# Nanobody mutations at the surface of a HicB-like antitoxin

The target was a HicB-like antitoxin of toxin-antitoxin system domain-containing protein.

Target sequence: MSRYSMIIQWSDEDQLFLVTIPEFSDRVIMPCTHGKTREDAIRSGEEVIEMYLEAWQAEGESIPEPSTLQIA

Starting nanobody, numbered sequentially along the chain: QVQLVESGGGMVQPGGSLRLSCAASGFTFSFAWMSWVRRAPGKGPEWVSDISARGSAIYYADSVKGRFTISRDNAKNTLYLQMNSLKPEDTALYYCVKTSHTPSGRLYSWGQGTQVTVSS

Backbone model:
Amino acid sequence: MSRYSMIIQWSDEDQLFLVTIPEFSDRVIMPCTHGKTREDAIRSGEEVIEMYLEAWQAEGESIPEPSTLQIA
Amino acid sequence: QVQLVESGGGMVQPGGSLRLSCAASGFTFSFAWMSWVRRAPGKGPEWVSDISARGSAIYYADSVKGRFTISRDNAKNTLYLQMNSLKPEDTALYYCVKTSHTPSGRLYSWGQGTQVTVSS
Repeated sequence: MSRYSMIIQWSDEDQLFLVTIPEFSDRVIMPCTHGKTREDAIRSGEEVIEMYLEAWQAEGESIPEPSTLQIA
Repeated sequence: QVQLVESGGGMVQPGGSLRLSCAASGFTFSFAWMSWVRRAPGKGPEWVSDISARGSAIYYADSVKGRFTISRDNAKNTLYLQMNSLKPEDTALYYCVKTSHTPSGRLYSWGQGTQVTVSS
């Protein structure tokens, strides 16, 4: 189970939920995927996380650190 | 250069089946969200089905649910559409479509299409 964040936002223009993974935003154009329902957007976002981690590991590149929840 | 080449179309009687294929090149297929879109005579494009990069999210238009099955083979860079129980209203030019996300929104790359004709 990855600990990366997802931001899921409805797009009126696309009529889809768009997915951003903030920890990946320095390396990957965001939003990076979508879904017709919120649940499907989450599943597709998990696929994107797995894909990039596998690609970066295969190339010997550094892995972005998961963000820590900040408590006020 | 993104290249998408559809095949497997043809003429079939109502109730018949066809399997469409789309050969993809010029991009990392296993990272791409893919779709089938059709254009019936005199109509605009109609979304038929979508599949996420690894297939965990799959969508069908209500008009094709239960009859059509989208799939992909990431090792062969190929997208498929199995069409069963075909009806005359399924007659259309069927396109393989790649969706890209850019800072300005989404960008679609289209194949040339393969014709499906369902008639007696």

All structures and binding effects described here were computed, and none was measured.

## CDR2 and CDR3 around target His34 and Lys36

The first mutant had lysine in place of Tyr59 in CDR2, and its predicted affinity was lower than that of the starting design, which remained the baseline. Tyr59 had rested against target Lys36, whereas the mutant could not be placed reliably on the target. Exchanging an aromatic ring for a positive charge beside another lysine may have turned packing into repulsion.

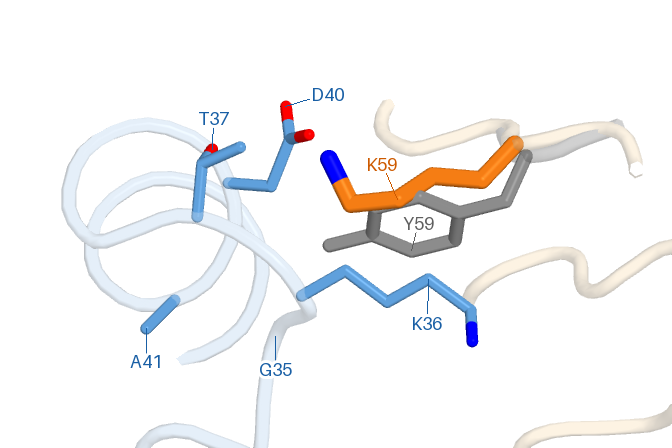
Lysine (orange) in place of Tyr59 (gray), laid onto the earlier design's pose, with target residues including Lys36 and Asp40 in blue. These views use one predicted model apiece and draw its polar contacts as dashes; the text follows the consensus of the predictions, so the two can differ.

Tyrosine in place of His101, in CDR3, was predicted to boost binding. Like histidine, it lay along target Pro31, Cys32, Thr33 and His34 and hydrogen-bonded to His34, but it also bonded to the His34 backbone. The longer ring and its hydroxyl probably fitted this strand better. This mutant became the baseline.

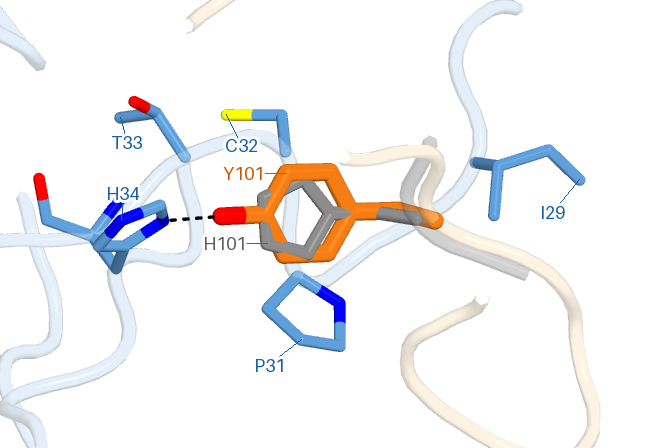
Tyrosine in place of His101, beside target Pro31, Cys32, Thr33 and His34.

## CDR1 and CDR2 along the target's helical face

Tryptophan in place of Phe31 in CDR1, together with arginine in place of Thr99 in CDR3, was computed to be strongly unfavorable. Phe31 had touched target Met51 and Tyr52, and Thr99 had touched target His34. Both replacements were larger and may have crowded the interface, but the mutant's position was too uncertain to show this. Neither mutation was kept.

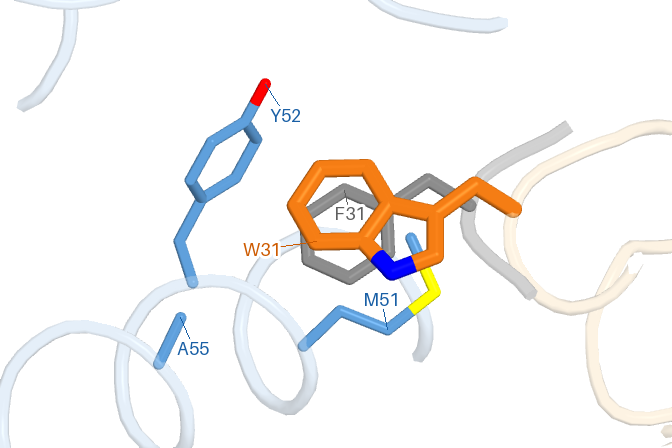
Tryptophan in place of Phe31, near target Met51, Tyr52 and Ala55.

The calculation disfavored aspartate in place of Ser56 in CDR2, and serine stayed. Ser56 had hydrogen-bonded to target Glu47 through both backbone and side chain. Aspartate preserved the backbone bond but replaced the hydroxyl donor with a negative charge close to the glutamate, a likely source of repulsion. Binder Tyr101 also lost its bond to the target His34 backbone.

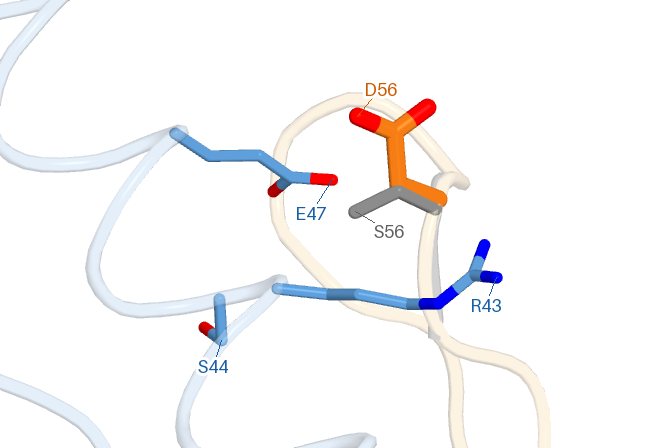
Aspartate in place of Ser56, with target Arg43, Ser44 and Glu47.

With aspartate in place of Ser52 and phenylalanine in place of Tyr59, both in CDR2, predicted affinity was much lower, so the baseline held. Ser52 had hydrogen-bonded to target Glu47, and Tyr59 had lain against target Lys36. No dependable binding arrangement emerged. Another acid near Glu47 was a plausible cause, though its effect could not be separated from the loss of the tyrosine hydroxyl.

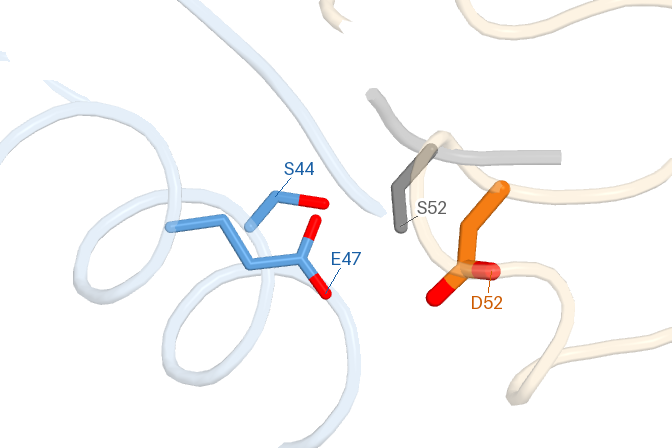
Aspartate in place of Ser52, next to target Ser44 and Glu47.

## Target Met51 and the patch around Leu18

The next mutant combined proline in place of Ala53 in CDR2 with leucine in place of Arg106 in CDR3, and the predicted effect was positive. Proline retained alanine's contact with target Met51 but, lacking an amide hydrogen, lost the backbone bond to Glu47. Arg106 had touched target Asp14 and Leu16, forming a salt bridge with the former; leucine instead packed against Asp14, Leu18 and His34.

Elsewhere, binder Trp33 traded its hydrogen bond to the target His34 side chain for bonds to Thr33, Ser44 and the His34 backbone, while binder Tyr101 lost its bond to that backbone. Nonpolar packing or a stiffer CDR2 could have outweighed the losses, but neither mutation was tested alone. Both entered the baseline.

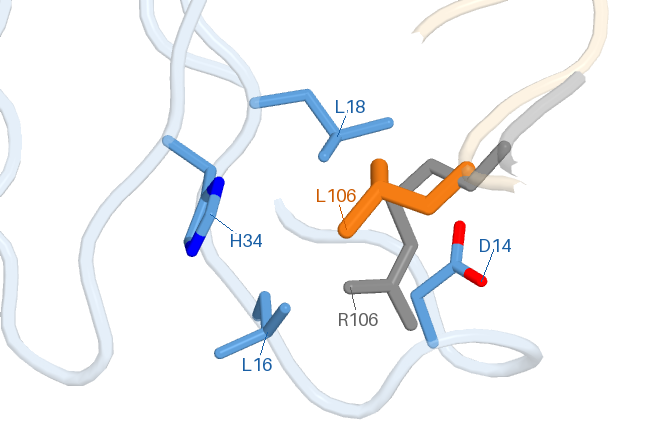
Leucine in place of Arg106, among target Asp14, Leu16, Leu18 and His34.

Tyrosine in place of Leu106 was predicted to diminish binding sharply and was dropped. It still touched target Asp14 and Leu18, reached Leu16 and hydrogen-bonded to the Asp14 backbone, but lost contact with His34. A long, flat ring apparently suited this patch less well than compact, branched leucine, despite the added bond.

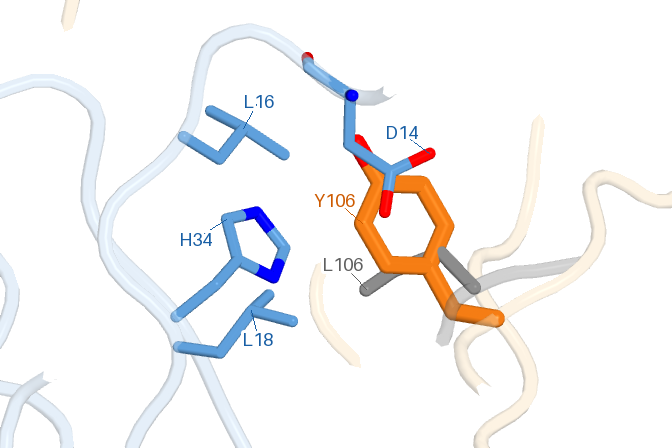
Tyrosine in place of Leu106, with target Asp14, Leu16, Leu18 and His34.

## Target Ser44 and the stretch from Ile29 to His34

Histidine in place of Ser52 was computed to be unfavorable and was not retained. The ring pressed against target Ser44 and Glu47, hydrogen-bonding to Ser44 where serine had bonded to Glu47. Binder Trp33 lost its contacts with Ser44 and its bond to the target His34 backbone, suggesting that the larger residue intruded on its neighbor.

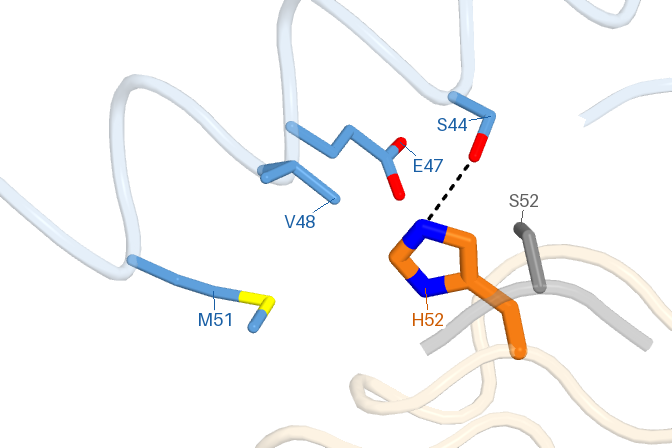
Histidine in place of Ser52, facing target Ser44, Glu47, Val48 and Met51.

Glutamine in place of Trp33 in CDR1, paired with tyrosine in place of Ala57 in CDR2, lowered predicted affinity. Glutamine touched and hydrogen-bonded to target His34 but lacked tryptophan's links to Thr33 and Ser44. Tyrosine kept alanine's contact with target Asp40 and added a hydrogen bond to it. Meanwhile, binder Arg54 lost its salt bridge to target Glu50, and binder Ser56 its packing against target Glu47. Reduced nonpolar surface or a displaced CDR2 might have been responsible, and the pair was set aside.

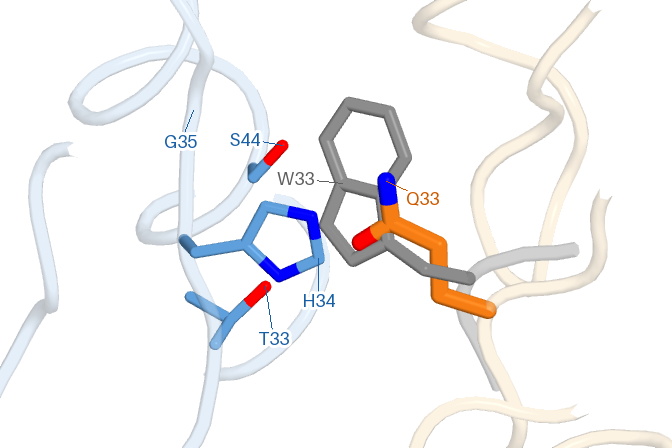
Glutamine in place of Trp33, near target Thr33, His34 and Ser44.

Methionine in place of Pro103, in CDR3, left predicted affinity about the same. Proline had only grazed the target loop at Ile29, Met30 and Pro31, and methionine merely brushed Ile29 and Met30. This peripheral position seemed to contribute little with either side chain, and the baseline kept proline.

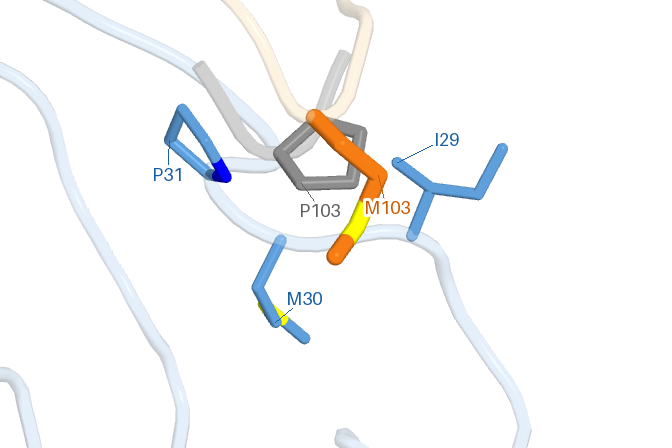
Methionine in place of Pro103, by target Ile29, Met30 and Pro31.

For valine in place of Phe31 with arginine in place of Ser52, the predicted effect was negative. Valine still met target Met51 but no longer reached target Tyr52. Arginine lay against target Glu47 and hydrogen-bonded to Ser44 instead of the glutamate. Binder Leu106 gained contact with target Leu16, but binder Trp33 lost its hydrogen bonds to the target. Either the missing ring or the bulk of arginine could have been costly, and neither mutation went forward.

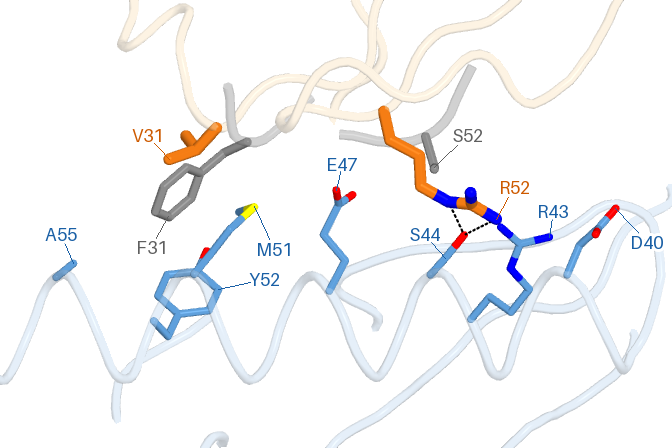
Arginine in place of Ser52 and valine in place of Phe31, with target Ser44, Glu47, Met51 and Tyr52.

Tyrosine in place of Ser52 was strongly disfavored by the calculation. It spread over target Arg43, Ser44 and Glu47 and bonded to the Asp40 backbone, but the hydrogen bond to Glu47 disappeared. As with histidine, binder Trp33 lost its hold on target Ser44 and the His34 backbone. Serine, which stayed, seemed able to bond to Glu47 without disturbing its surroundings.

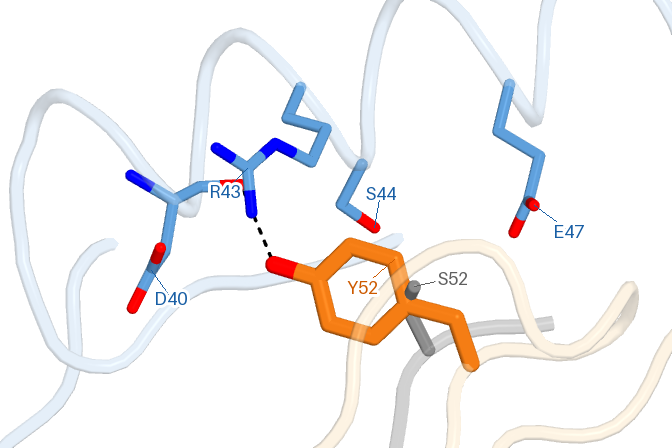
Tyrosine in place of Ser52, alongside target Asp40, Arg43, Ser44 and Glu47.

## Target His34, Asp40 and the loop at Glu13

Isoleucine in place of Trp33 in CDR1, combined with arginine in place of Gly105 in CDR3, was favored by the calculation. Of tryptophan's interactions, isoleucine kept only the packing against target His34. Glycine had skimmed target Asp14 and Leu18, and arginine made only glancing contact with Glu13. Binder Ser56 and Leu106 also stopped packing against target Glu47 and His34, respectively. These contacts did not explain the gain, which could not be assigned to either mutation. Both joined the baseline.

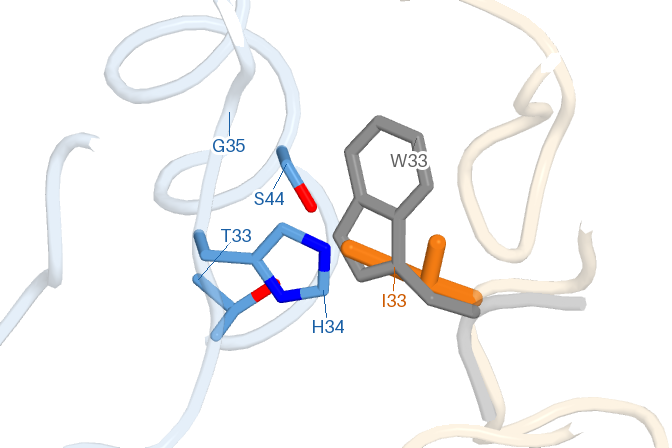
Isoleucine in place of Trp33, with target Thr33, His34 and Ser44.

Asparagine in place of Ala57 was predicted to diminish binding. Alanine had simply touched target Asp40, whereas asparagine also packed against Arg43 and hydrogen-bonded to Arg43, Ser44 and the Asp40 backbone. Binder Ser56 and Arg105 gained packing against target Glu47 and Glu13, respectively, and the backbone of binder Leu106 bonded to target Asp14. The added contacts left the outcome unexplained, although stripping water from a polar amide can cost more than its new bonds repay. Alanine was retained.

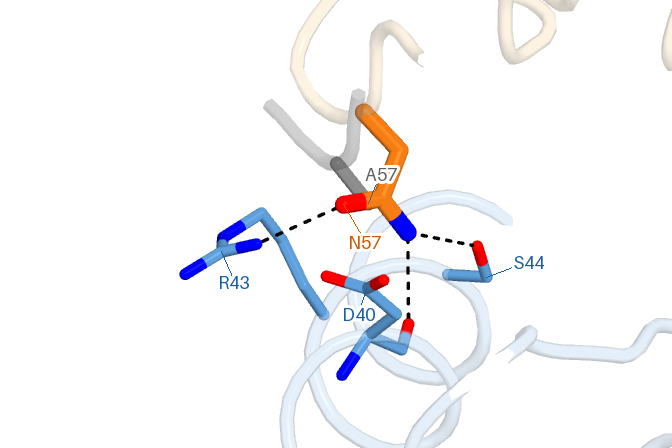
Asparagine in place of Ala57, beside target Asp40, Arg43 and Ser44.

With phenylalanine in place of Ile33, predicted affinity was higher, and the mutant became the baseline. Both side chains lay against target His34, so the contact changes were elsewhere: binder Ser56 regained packing against target Glu47, and binder Arg105 settled against target Glu13 in a salt bridge. An aromatic face on His34 may have seated the surrounding loops better.

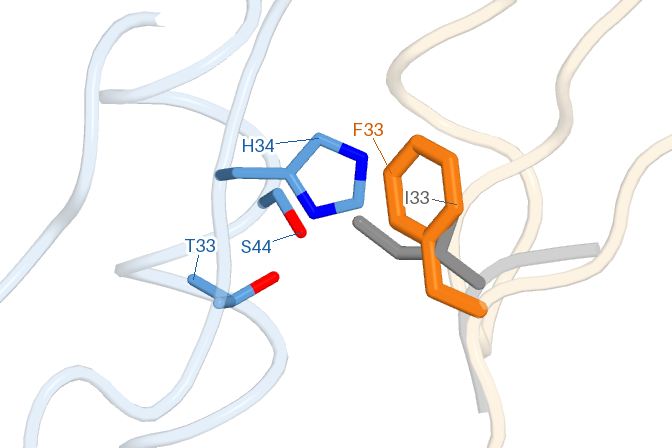
Phenylalanine in place of Ile33, near target Thr33, His34 and Ser44.

## Target Lys36 and the surface facing CDR3

Asparagine in place of Asp50 in CDR2, along with phenylalanine in place of Leu106, had a large negative predicted effect. Asp50 had formed a salt bridge with target Lys36, while neutral asparagine found no lasting partner. Phenylalanine touched target Asp14, Leu16 and Leu18 but lacked leucine's backbone bond to Asp14 and, like tyrosine before it, missed His34. Both the lost charge and the ring could have contributed, and the baseline was unchanged.

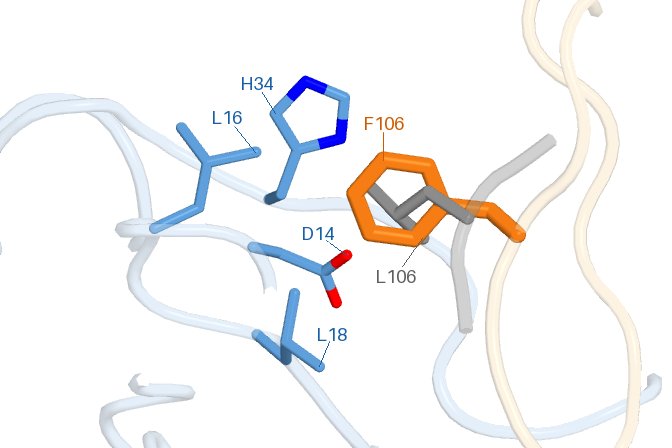
Phenylalanine in place of Leu106, among target Asp14, Leu16, Leu18 and His34.

A mutant with glutamate in place of Asp50 and asparagine in place of Arg105 was computed to be highly unfavorable and was discarded. Glutamate preserved the salt bridge to target Lys36 and added a hydrogen bond to His34. Asparagine lost arginine's salt bridge to target Glu13 and scarcely reached that residue, and binder Ser52 no longer packed against target Ser44. The cost may have come from the missing charge pair, from accommodating a longer acid, or from both.

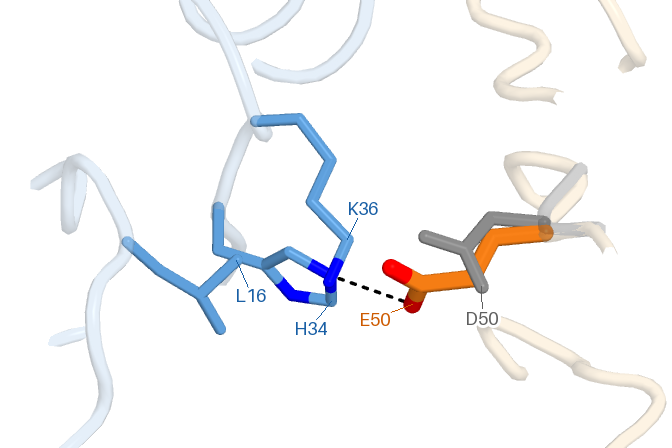
Glutamate in place of Asp50, with target Leu16, His34 and Lys36.

## The whole interface

The best design carried phenylalanine in place of Trp33, proline in place of Ala53, tyrosine in place of His101, arginine in place of Gly105 and leucine in place of Arg106. Its predicted affinity was much higher than that of the starting nanobody, and its interface was modelled with confidence.

Final sequence: QVQLVESGGGMVQPGGSLRLSCAASGFTFSFAFMSWVRRAPGKGPEWVSDISPRGSAIYYADSVKGRFTISRDNAKNTLYLQMNSLKPEDTALYYCVKTSYTPSRLLYSWGQGTQVTVSS

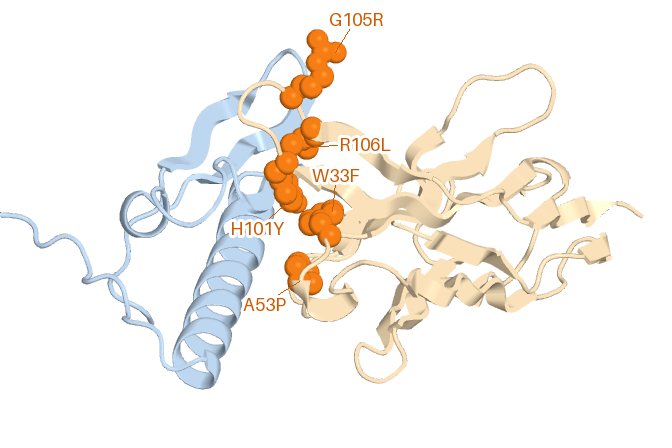
The final complex, with the target in pale blue, the binder in pale orange and side chains that differ from the start as orange spheres.

On the target's helical face, the predictions favored a CDR2 that surrounded Glu47 with hydrogen-bond donors: the hydroxyls of binder Ser52 and Ser56 and the backbone of Arg54, Gly55 and Ser56. Binder Arg54 also paired with target Glu50 and Glu54. Nonpolar Phe31 and Pro53 of the binder covered target Met51, with the ring reaching target Tyr52, while small Ala57 sufficed against target Asp40.

Around target His34, the calculation preferred aromatic rings at binder positions 33 and 101, accompanied by Thr99 and a branched Leu106 that also reached target Leu18. The best design matched the flanking charges too, with binder Asp50 and the Tyr59 ring at target Lys36, and binder Arg105 at target Glu13.

The predictions argued against acids near target Glu47, lysine beside target Lys36, bulky residues at binder position 52, asparagine at 57 and tyrosine at 106. Replacements of binder Phe31, Asp50, Thr99 and Arg105 were tested only in pairs, so the case for preserving each was less certain. Throughout, extra hydrogen bonds did not guarantee higher predicted affinity; side-chain size, shape and charge appeared to matter as well.